# Mutating a minibinder against ribosomal protein bS20

The binder covers a largely helical surface of small ribosomal subunit protein bS20 from Gammaproteobacteria, where hydrophobic side chains lie among charged ones, many of them basic.

Target sequence: MANTKQAKKRVRQAEKSRQHNASYRSMMRTYIKRVVTAIEAGKATEADTAYQVALPIIDRMATRGFIHKNKAARHKSRLLARIRKLSPAESEASAA

The minibinder has 64 residues and forms two helices joined by a loop.

Starting sequence: SPMSLEELEDLRSNLRTLHKIFQAAYAGPGELSEGEREEARQLEGLFQRAEAKLERQIEEARRQ

Modelled complex:
Amino acid sequence: MANTKQAKKRVRQAEKSRQHNASYRSMMRTYIKRVVTAIEAGKATEADTAYQVALPIIDRMATRGFIHKNKAARHKSRLLARIRKLSPAESEASAA
Amino acid sequence: SPMSLEELEDLRSNLRTLHKIFQAAYAGPGELSEGEREEARQLEGLFQRAEAKLERQIEEARRQ
Repeated sequence: MANTKQAKKRVRQAEKSRQHNASYRSMMRTYIKRVVTAIEAGKATEADTAYQVALPIIDRMATRGFIHKNKAARHKSRLLARIRKLSPAESEASAA
Repeated sequence: SPMSLEELEDLRSNLRTLHKIFQAAYAGPGELSEGEREEARQLEGLFQRAEAKLERQIEEARRQ
């Protein structure tokens, strides 16, 4: 029965991880609503402030693996490739 | 209070960035509960409404 204690620990850790992800998604919803509400109220300074607060919170979720990092990395990789295509001299500075 | 065209365009850019990050966060493998899927639908609706409002205000500001 030695594996029973390890099996129970794995189940508890999986449940804790699921609860963490749900908590971070709920937090993301809260910050998104603050940005949208300020925009609908026509308050430019409040909307920008809410956005600046929300952005690092959501980025922290990506570091924890809540945001699907493969999609975020692919999206960022496509953007960088497009920028490099538009500015090839920047990657090779020895051009004429 | 009315926002300038520049402020409206900046907010639209920022909102679109946040919208893309949100979509990436909720487009992952099937980890979402039914409640989380409903929340995602509600958030998508909020983004659509806010973006539509900004587009109307930008259009109106450009006609001034």

All structures and binding effects described here are computed, not measured. Each variant is made from, and compared with, the current lead, initially the starting design.

## L46G

Binder Leu46, in helix 2, rests against target Lys33 and Val36. Is L46G predicted to be affinity-enhancing, affinity-reducing or neutral?

Result: Affinity-enhancing, as modelled, and it becomes the current lead. Gly46 only grazes target Val36 and Glu40, while the binder shifts and its Leu11 reaches target Asp48. Removing bulk may let the helices settle better.

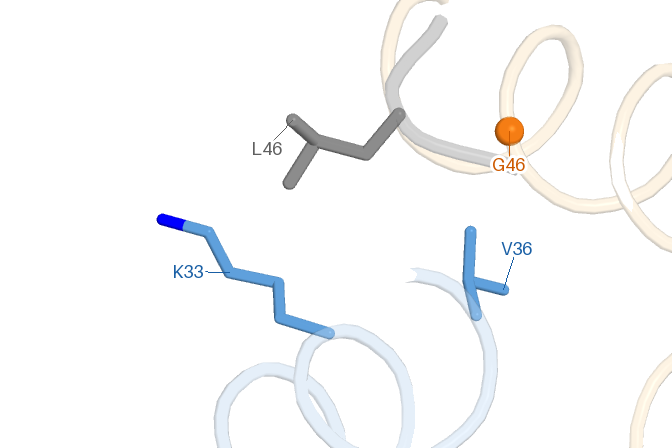
L46G beside target Lys33 and Val36, with the old side chain gray, the new residue orange and target residues blue. Each close-up shows one of several predicted models, with close polar atoms joined by dashes; the text goes by what most predictions agree on, which may be fewer bonds.

## A25L

Binder Ala25, in helix 1, lightly brushes target Met28 and Met61. Does the A25L variant lose predicted affinity?

Result: No, it gains predicted affinity and is carried forward. Leu25 nestles among target Tyr24, Arg25, Met28 and Met61, probably filling hydrophobic space that alanine leaves empty. Binder Glu6 and Arg49 also gain packing against target Lys85 and Glu40, respectively.

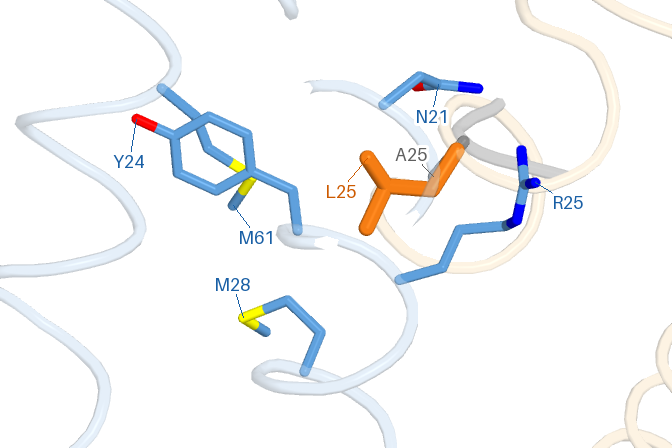
A25L among target Asn21, Tyr24, Arg25, Met28 and Met61, with the old binder overlaid on the new pose.

## S1Y

Binder Ser1, at the N-terminus, has no stable target contact. Label S1Y as a predicted gain, loss or neutral change in binding.

Result: A predicted loss, so the current lead stands. Tyr1 merely skims target Thr45, and binder Glu6 loses its packing against target Lys85. These small changes do not clearly explain the decline.

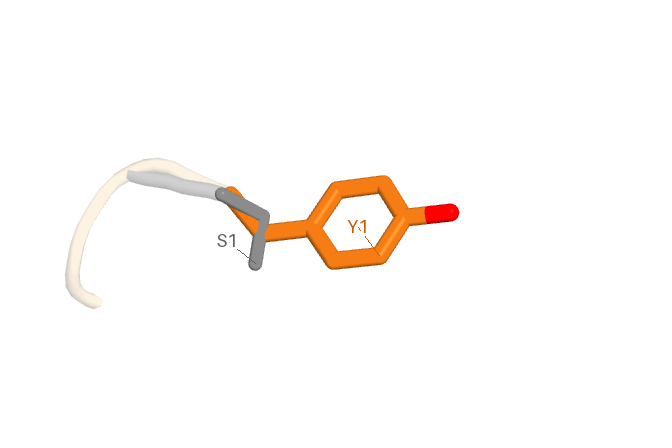
S1Y, with the old binder overlaid on the new pose and no target residue close enough to draw.

## L25E

Binder Leu25 sits among target Tyr24, Arg25, Met28 and Met61. Classify the expected effect of L25E as affinity-enhancing, affinity-reducing or neutral.

Result: Affinity-reducing in the prediction, so leucine stays. Glu25 forms a salt bridge with target Arg25 but gives up the other three residues, and binder Leu32 loses contact with that arginine. A charge pair apparently cannot replace the nonpolar packing.

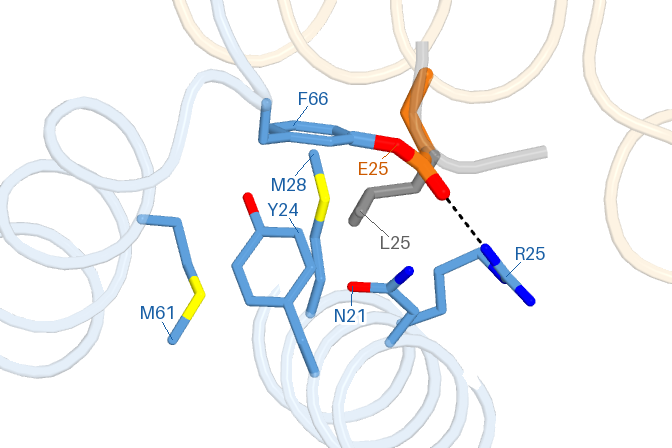
L25E near target Tyr24, Arg25, Met28 and Met61.

## E36R/A50D

In binder helix 2, Glu36 forms a salt bridge with target Arg25, and Ala50 lies against target Val36 and Ile39. Does E36R/A50D lose predicted affinity?

Result: Yes, much predicted affinity is lost, and neither mutation is kept. The binder cannot be placed reliably. Arginine facing arginine and aspartate against a hydrophobic patch are both plausible causes, but their effects cannot be separated.

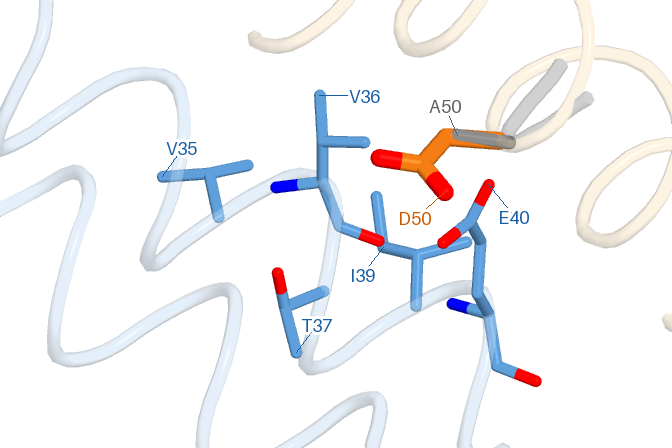
A50D near target Val36, Ile39 and Glu40, with the variant overlaid on the earlier pose.

## E39Q

Binder Glu39, in helix 2, makes a salt bridge with target Arg29. Label E39Q as gain, loss or neutral for computed binding.

Result: Neutral, as computed, and not adopted. Gln39 still leans on target Arg29 without the charge pair, and binder Leu43 gains contact with target Ile32. This salt bridge seems dispensable.

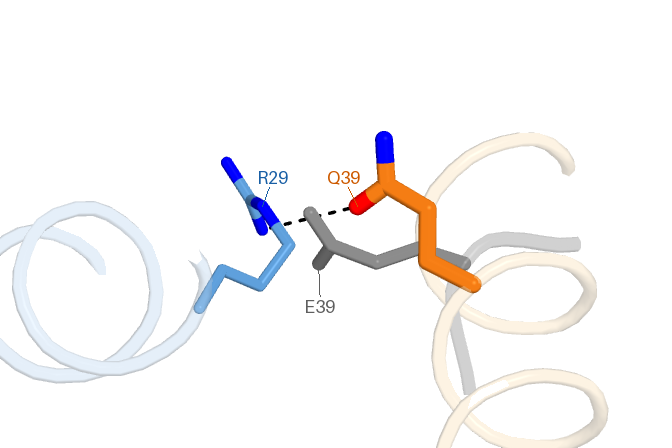
E39Q beside target Arg29.

## N14K

Binder Asn14, in helix 1, touches target Tyr51. Is N14K expected to enhance affinity, reduce it or be neutral?

Result: Neutral in the model, so asparagine stays. Lys14 still touches target Tyr51, reaches Leu86 and pairs with Asp48. Binder Glu6 and Ser13 lose their links to target Lys85 and Arg78, which may cancel the benefit.

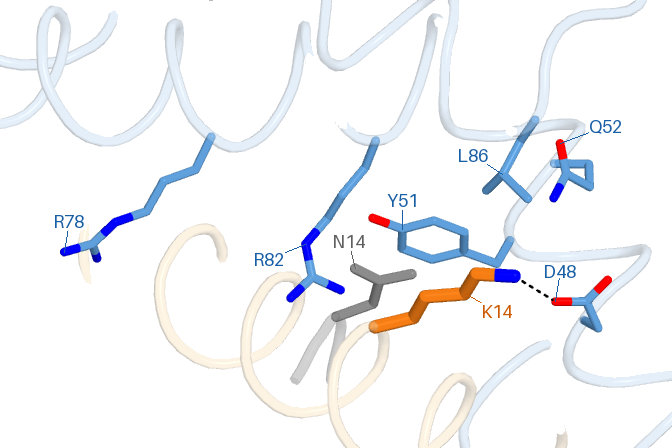
N14K near target Asp48, Tyr51 and Leu86.

## E6Y

Binder Glu6, early in helix 1, forms a salt bridge with target Lys85. Does E6Y lose predicted affinity?

Result: No, predicted affinity is preserved, and the current lead is unchanged. Tyr6 finds no lasting partner, suggesting that the bridge contributes little, as is common for exposed charge pairs.

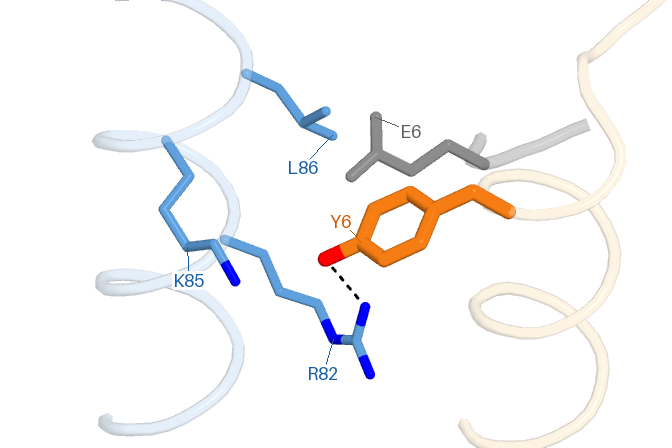
E6Y near target Arg82, Lys85 and Leu86.

## L15G/G46L

Binder Leu15, in helix 1, presses against target Ile39, while binder Gly46 grazes target Val36 and Glu40. Label L15G/G46L as a predicted gain, loss or neutral change.

Result: A large predicted loss, and the pair is dropped. No reliable bound arrangement emerges. Glycine at position 15 removes a hydrophobic contact and may weaken the helix, while Leu46 reverses an earlier gain, but neither effect is isolated here.

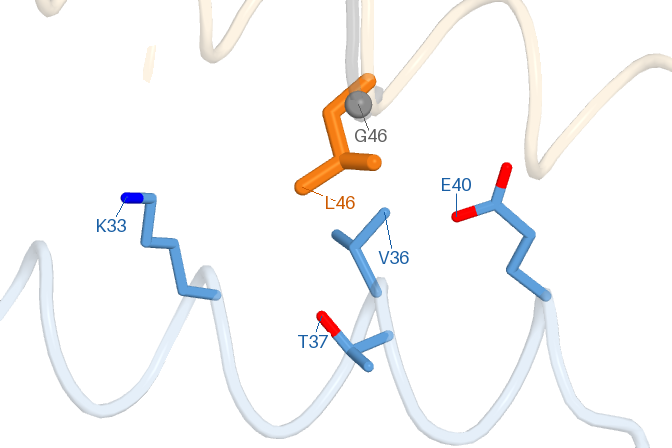
G46L near target Lys33, Val36, Thr37 and Glu40.

## P29M

Binder Pro29, in the connecting loop, just reaches target Asn21. Classify the modelled effect of P29M as affinity-enhancing, affinity-reducing or neutral.

Result: Strongly affinity-reducing, as modelled, so proline stays. Met29 meets target Arg25 and Phe66, but the binder moves, parting its Leu11 from target Asp48 and its Glu6 from target Lys85. Proline's rigidity may hold the loop in a favorable shape.

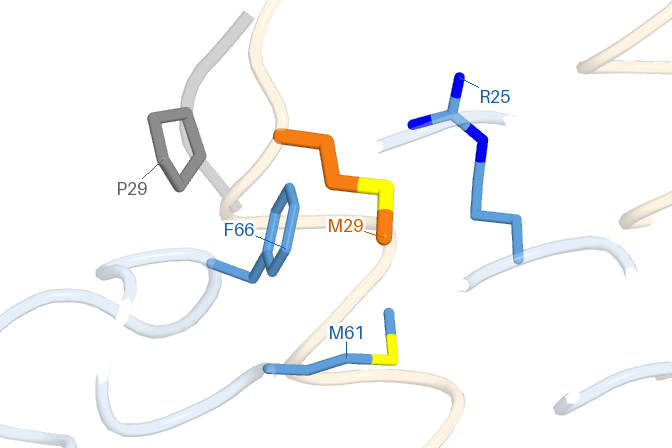
P29M near target Arg25, Met61 and Phe66, with the old binder overlaid on the new pose.

## A24R/G45E

Binder Ala24, in helix 1, brushes target Ile67 and Lys71, while binder Gly45, in helix 2, has no stable contact. Does A24R/G45E lose predicted affinity?

Result: No, it gains predicted affinity, and both mutations join the current lead. Arg24 lies against target Phe66 and hydrogen-bonds to its backbone, while Glu45 has no partner. Binder Glu7 also gains a salt bridge with target Arg82. Arginine's reach may help, though this variant alone cannot assign the credit.

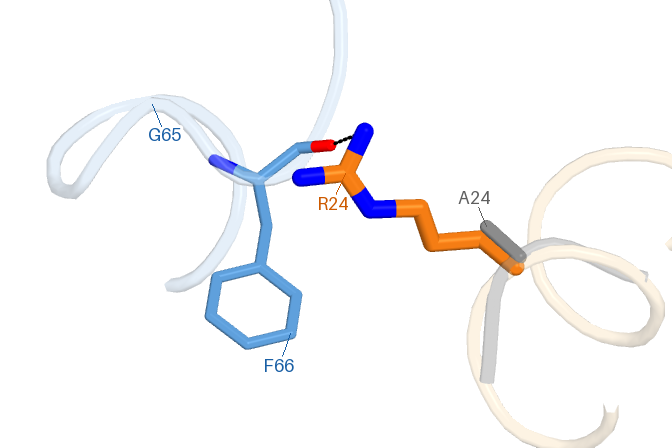
A24R beside target Gly65 and Phe66, with the old binder overlaid on the new pose.

## L25A

Binder Leu25 contacts target Tyr24, Arg25, Met28 and Met61, and its backbone now hydrogen-bonds to target Asn21 and Arg25. Label L25A as gain, loss or neutral for expected binding.

Result: A large predicted loss, so leucine stays. Ala25 retains only target Met28, the binder repositions, and salt bridges to target Arg78 and Arg82 disappear. Leucine appears to anchor the whole arrangement.

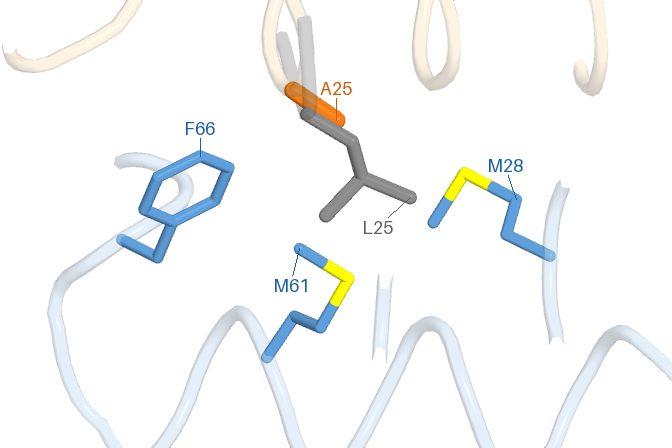
L25A near target Met28, Met61 and Phe66, with the old binder overlaid on the new pose.

## P2N

Binder Pro2, in the N-terminal tail, makes no lasting target contact. Is P2N predicted to be affinity-enhancing, affinity-reducing or neutral?

Result: Neutral in the prediction, and not adopted. Asn2 also lacks a partner, so this position probably lies outside the interface.

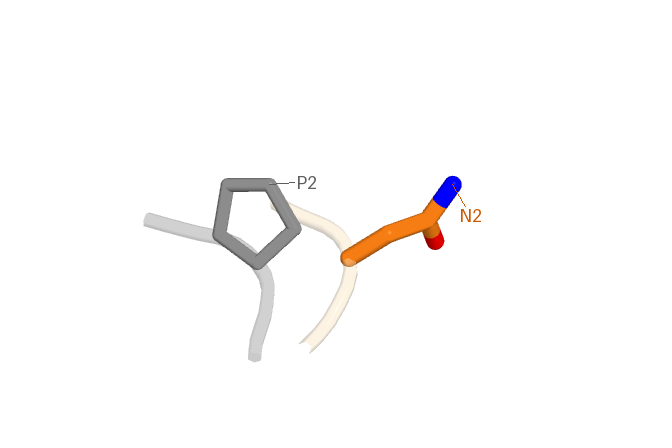
P2N, with no target residue close enough to draw.

## R56E

Binder Arg56, late in helix 2, has no regular partner on the target. Does R56E lose predicted affinity?

Result: No, predicted affinity is preserved, and the current lead stands. Glu56 is likewise unengaged, which may explain why charge reversal is tolerated. Binder Arg24 loses its hydrogen bond to target Phe66 without evident cost.

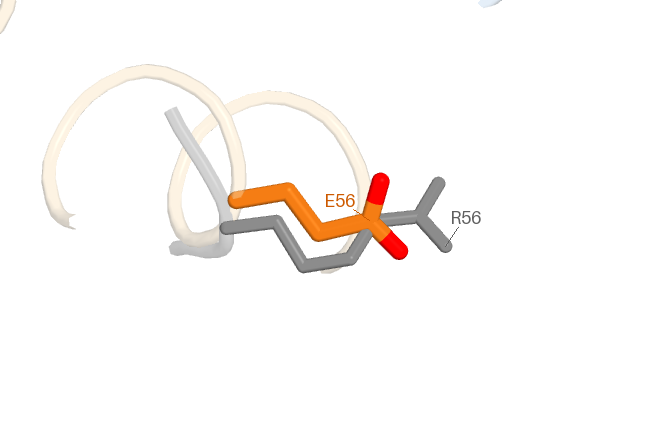
R56E, with no target residue within drawing range.

## P2D

Binder Pro2 has no stable contact with the target. Label P2D as a computed gain, loss or neutral change in binding.

Result: Neutral, as computed, so proline remains. Asp2 makes no lasting contact either, and its charge is presumably too far from the target's basic residues to matter.

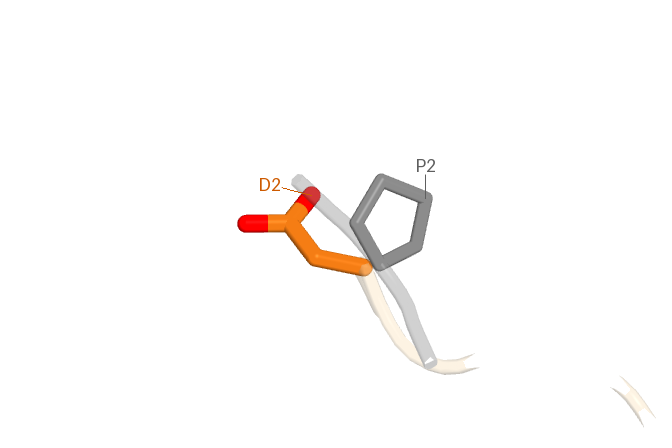
P2D, with no target residue near enough to show.

## R37I

Binder Arg37, in helix 2, does not consistently touch the target. Classify the predicted effect of R37I as affinity-enhancing, affinity-reducing or neutral.

Result: Neutral in the model, and not carried forward. Ile37 meets target Ile83 and Leu86, and binder helix 1 gains contacts with target Ala72, His75 and Leu79. Losing the salt bridges to target Arg78 and Arg82 may offset this new packing.

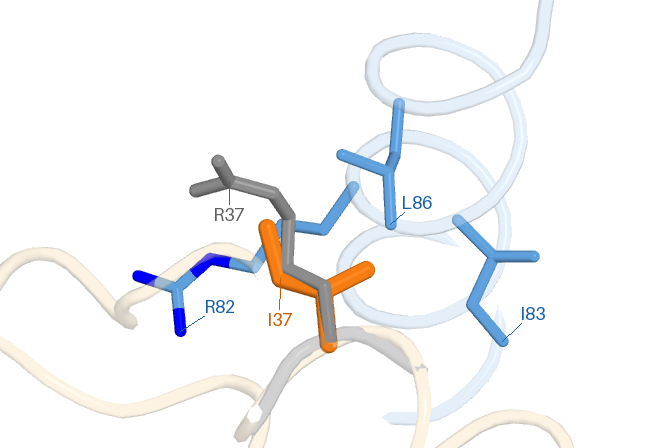
R37I near target Arg82, Ile83 and Leu86, with the old binder overlaid on the new pose.

## L25M

Binder Leu25 occupies the patch formed by target Tyr24, Arg25, Met28 and Met61. Does L25M lose predicted affinity?

Result: Yes, predicted affinity falls sharply, and leucine is retained. Met25 keeps most of these neighbors but loses target Tyr24 and the backbone hydrogen bond to target Asn21. Hydrophobicity alone seems insufficient, and leucine's branched shape probably fits better than a flexible, unbranched chain.

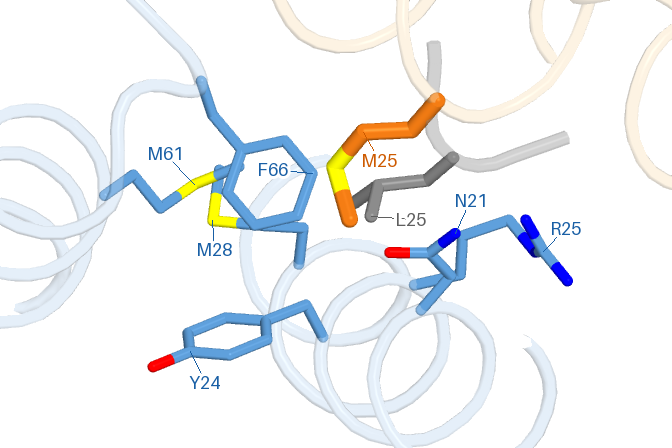
L25M among target Asn21, Tyr24, Arg25, Met28 and Met61.

## R24A

Binder Arg24 rests on target Phe66 and hydrogen-bonds to its backbone. Label R24A as gain, loss or neutral for modelled binding.

Result: A modelled loss, so arginine stays. Ala24 only grazes target Ile67, and binder Glu7 loses its bridge to target Arg82. Because binder Glu45 is still present, this variant isolates a contribution from Arg24, probably through its reach to the target loop.

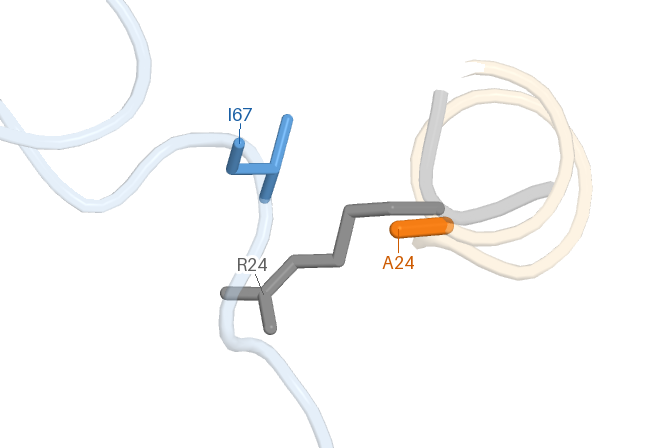
R24A beside target Ile67, with the old binder overlaid on the new pose.

## L25F

Binder Leu25 lies against target Tyr24, Arg25, Met28 and Met61. Is L25F expected to enhance affinity, reduce it or be neutral?

Result: It greatly reduces predicted affinity and is not kept. Phe25 touches target Met61 and Phe66, losing leucine's other partners and its backbone hydrogen bonds. The ring is probably too bulky to sit where leucine does.

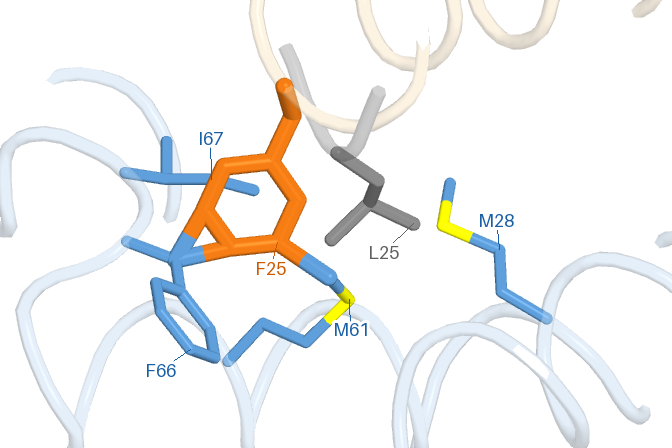
L25F near target Met28, Met61, Phe66 and Ile67, with the old binder overlaid on the new pose.

## The design carrying A24R/A25L/G45E/L46G

The best design overall combines these four mutations. It is predicted to bind far better than the starting design, and its interface is modelled with confidence.

Final sequence: SPMSLEELEDLRSNLRTLHKIFQRLYAGPGELSEGEREEARQLEEGFQRAEAKLERQIEEARRQ

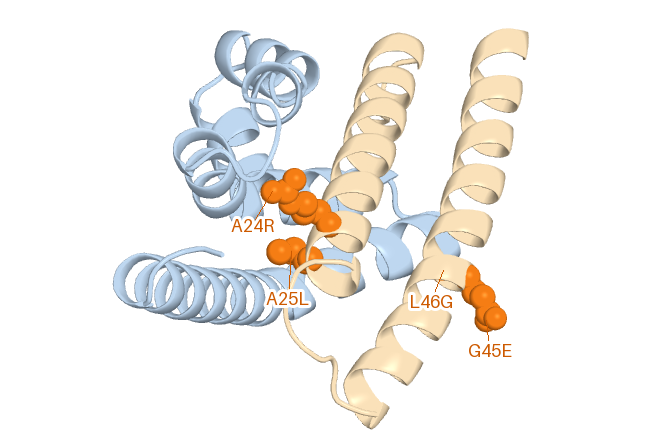
The final complex, with the target pale blue, the binder pale orange and side chains that differ from the start as orange spheres.

## What bS20 wants from a binder

The predictions most clearly favor leucine at binder position 25, against target Tyr24, Arg25, Met28 and Met61. Alanine, glutamate, methionine and phenylalanine all fare worse, suggesting that both shape and hydrophobicity matter. They also favor arginine at binder position 24, reaching target Phe66, proline over methionine at 29, and glycine over leucine at 46.

Binder Leu11, Leu15, Leu18, Ile21, Leu43, Phe47, Ala50 and Leu54 form a nonpolar face over target Ile32, Val35, Val36, Ile39 and Ile58, although none is tested alone. The predictions support keeping this face intact and avoiding the pairs L15G/G46L and E36R/A50D, as well as tyrosine at position 1.

The substitutions tried at binder positions 2, 6, 14, 37, 39 and 56 leave predicted binding about the same, even when salt bridges come or go. Overall, the predictions favor a close fit around the end of helix 1 over extra charge pairs at the rim.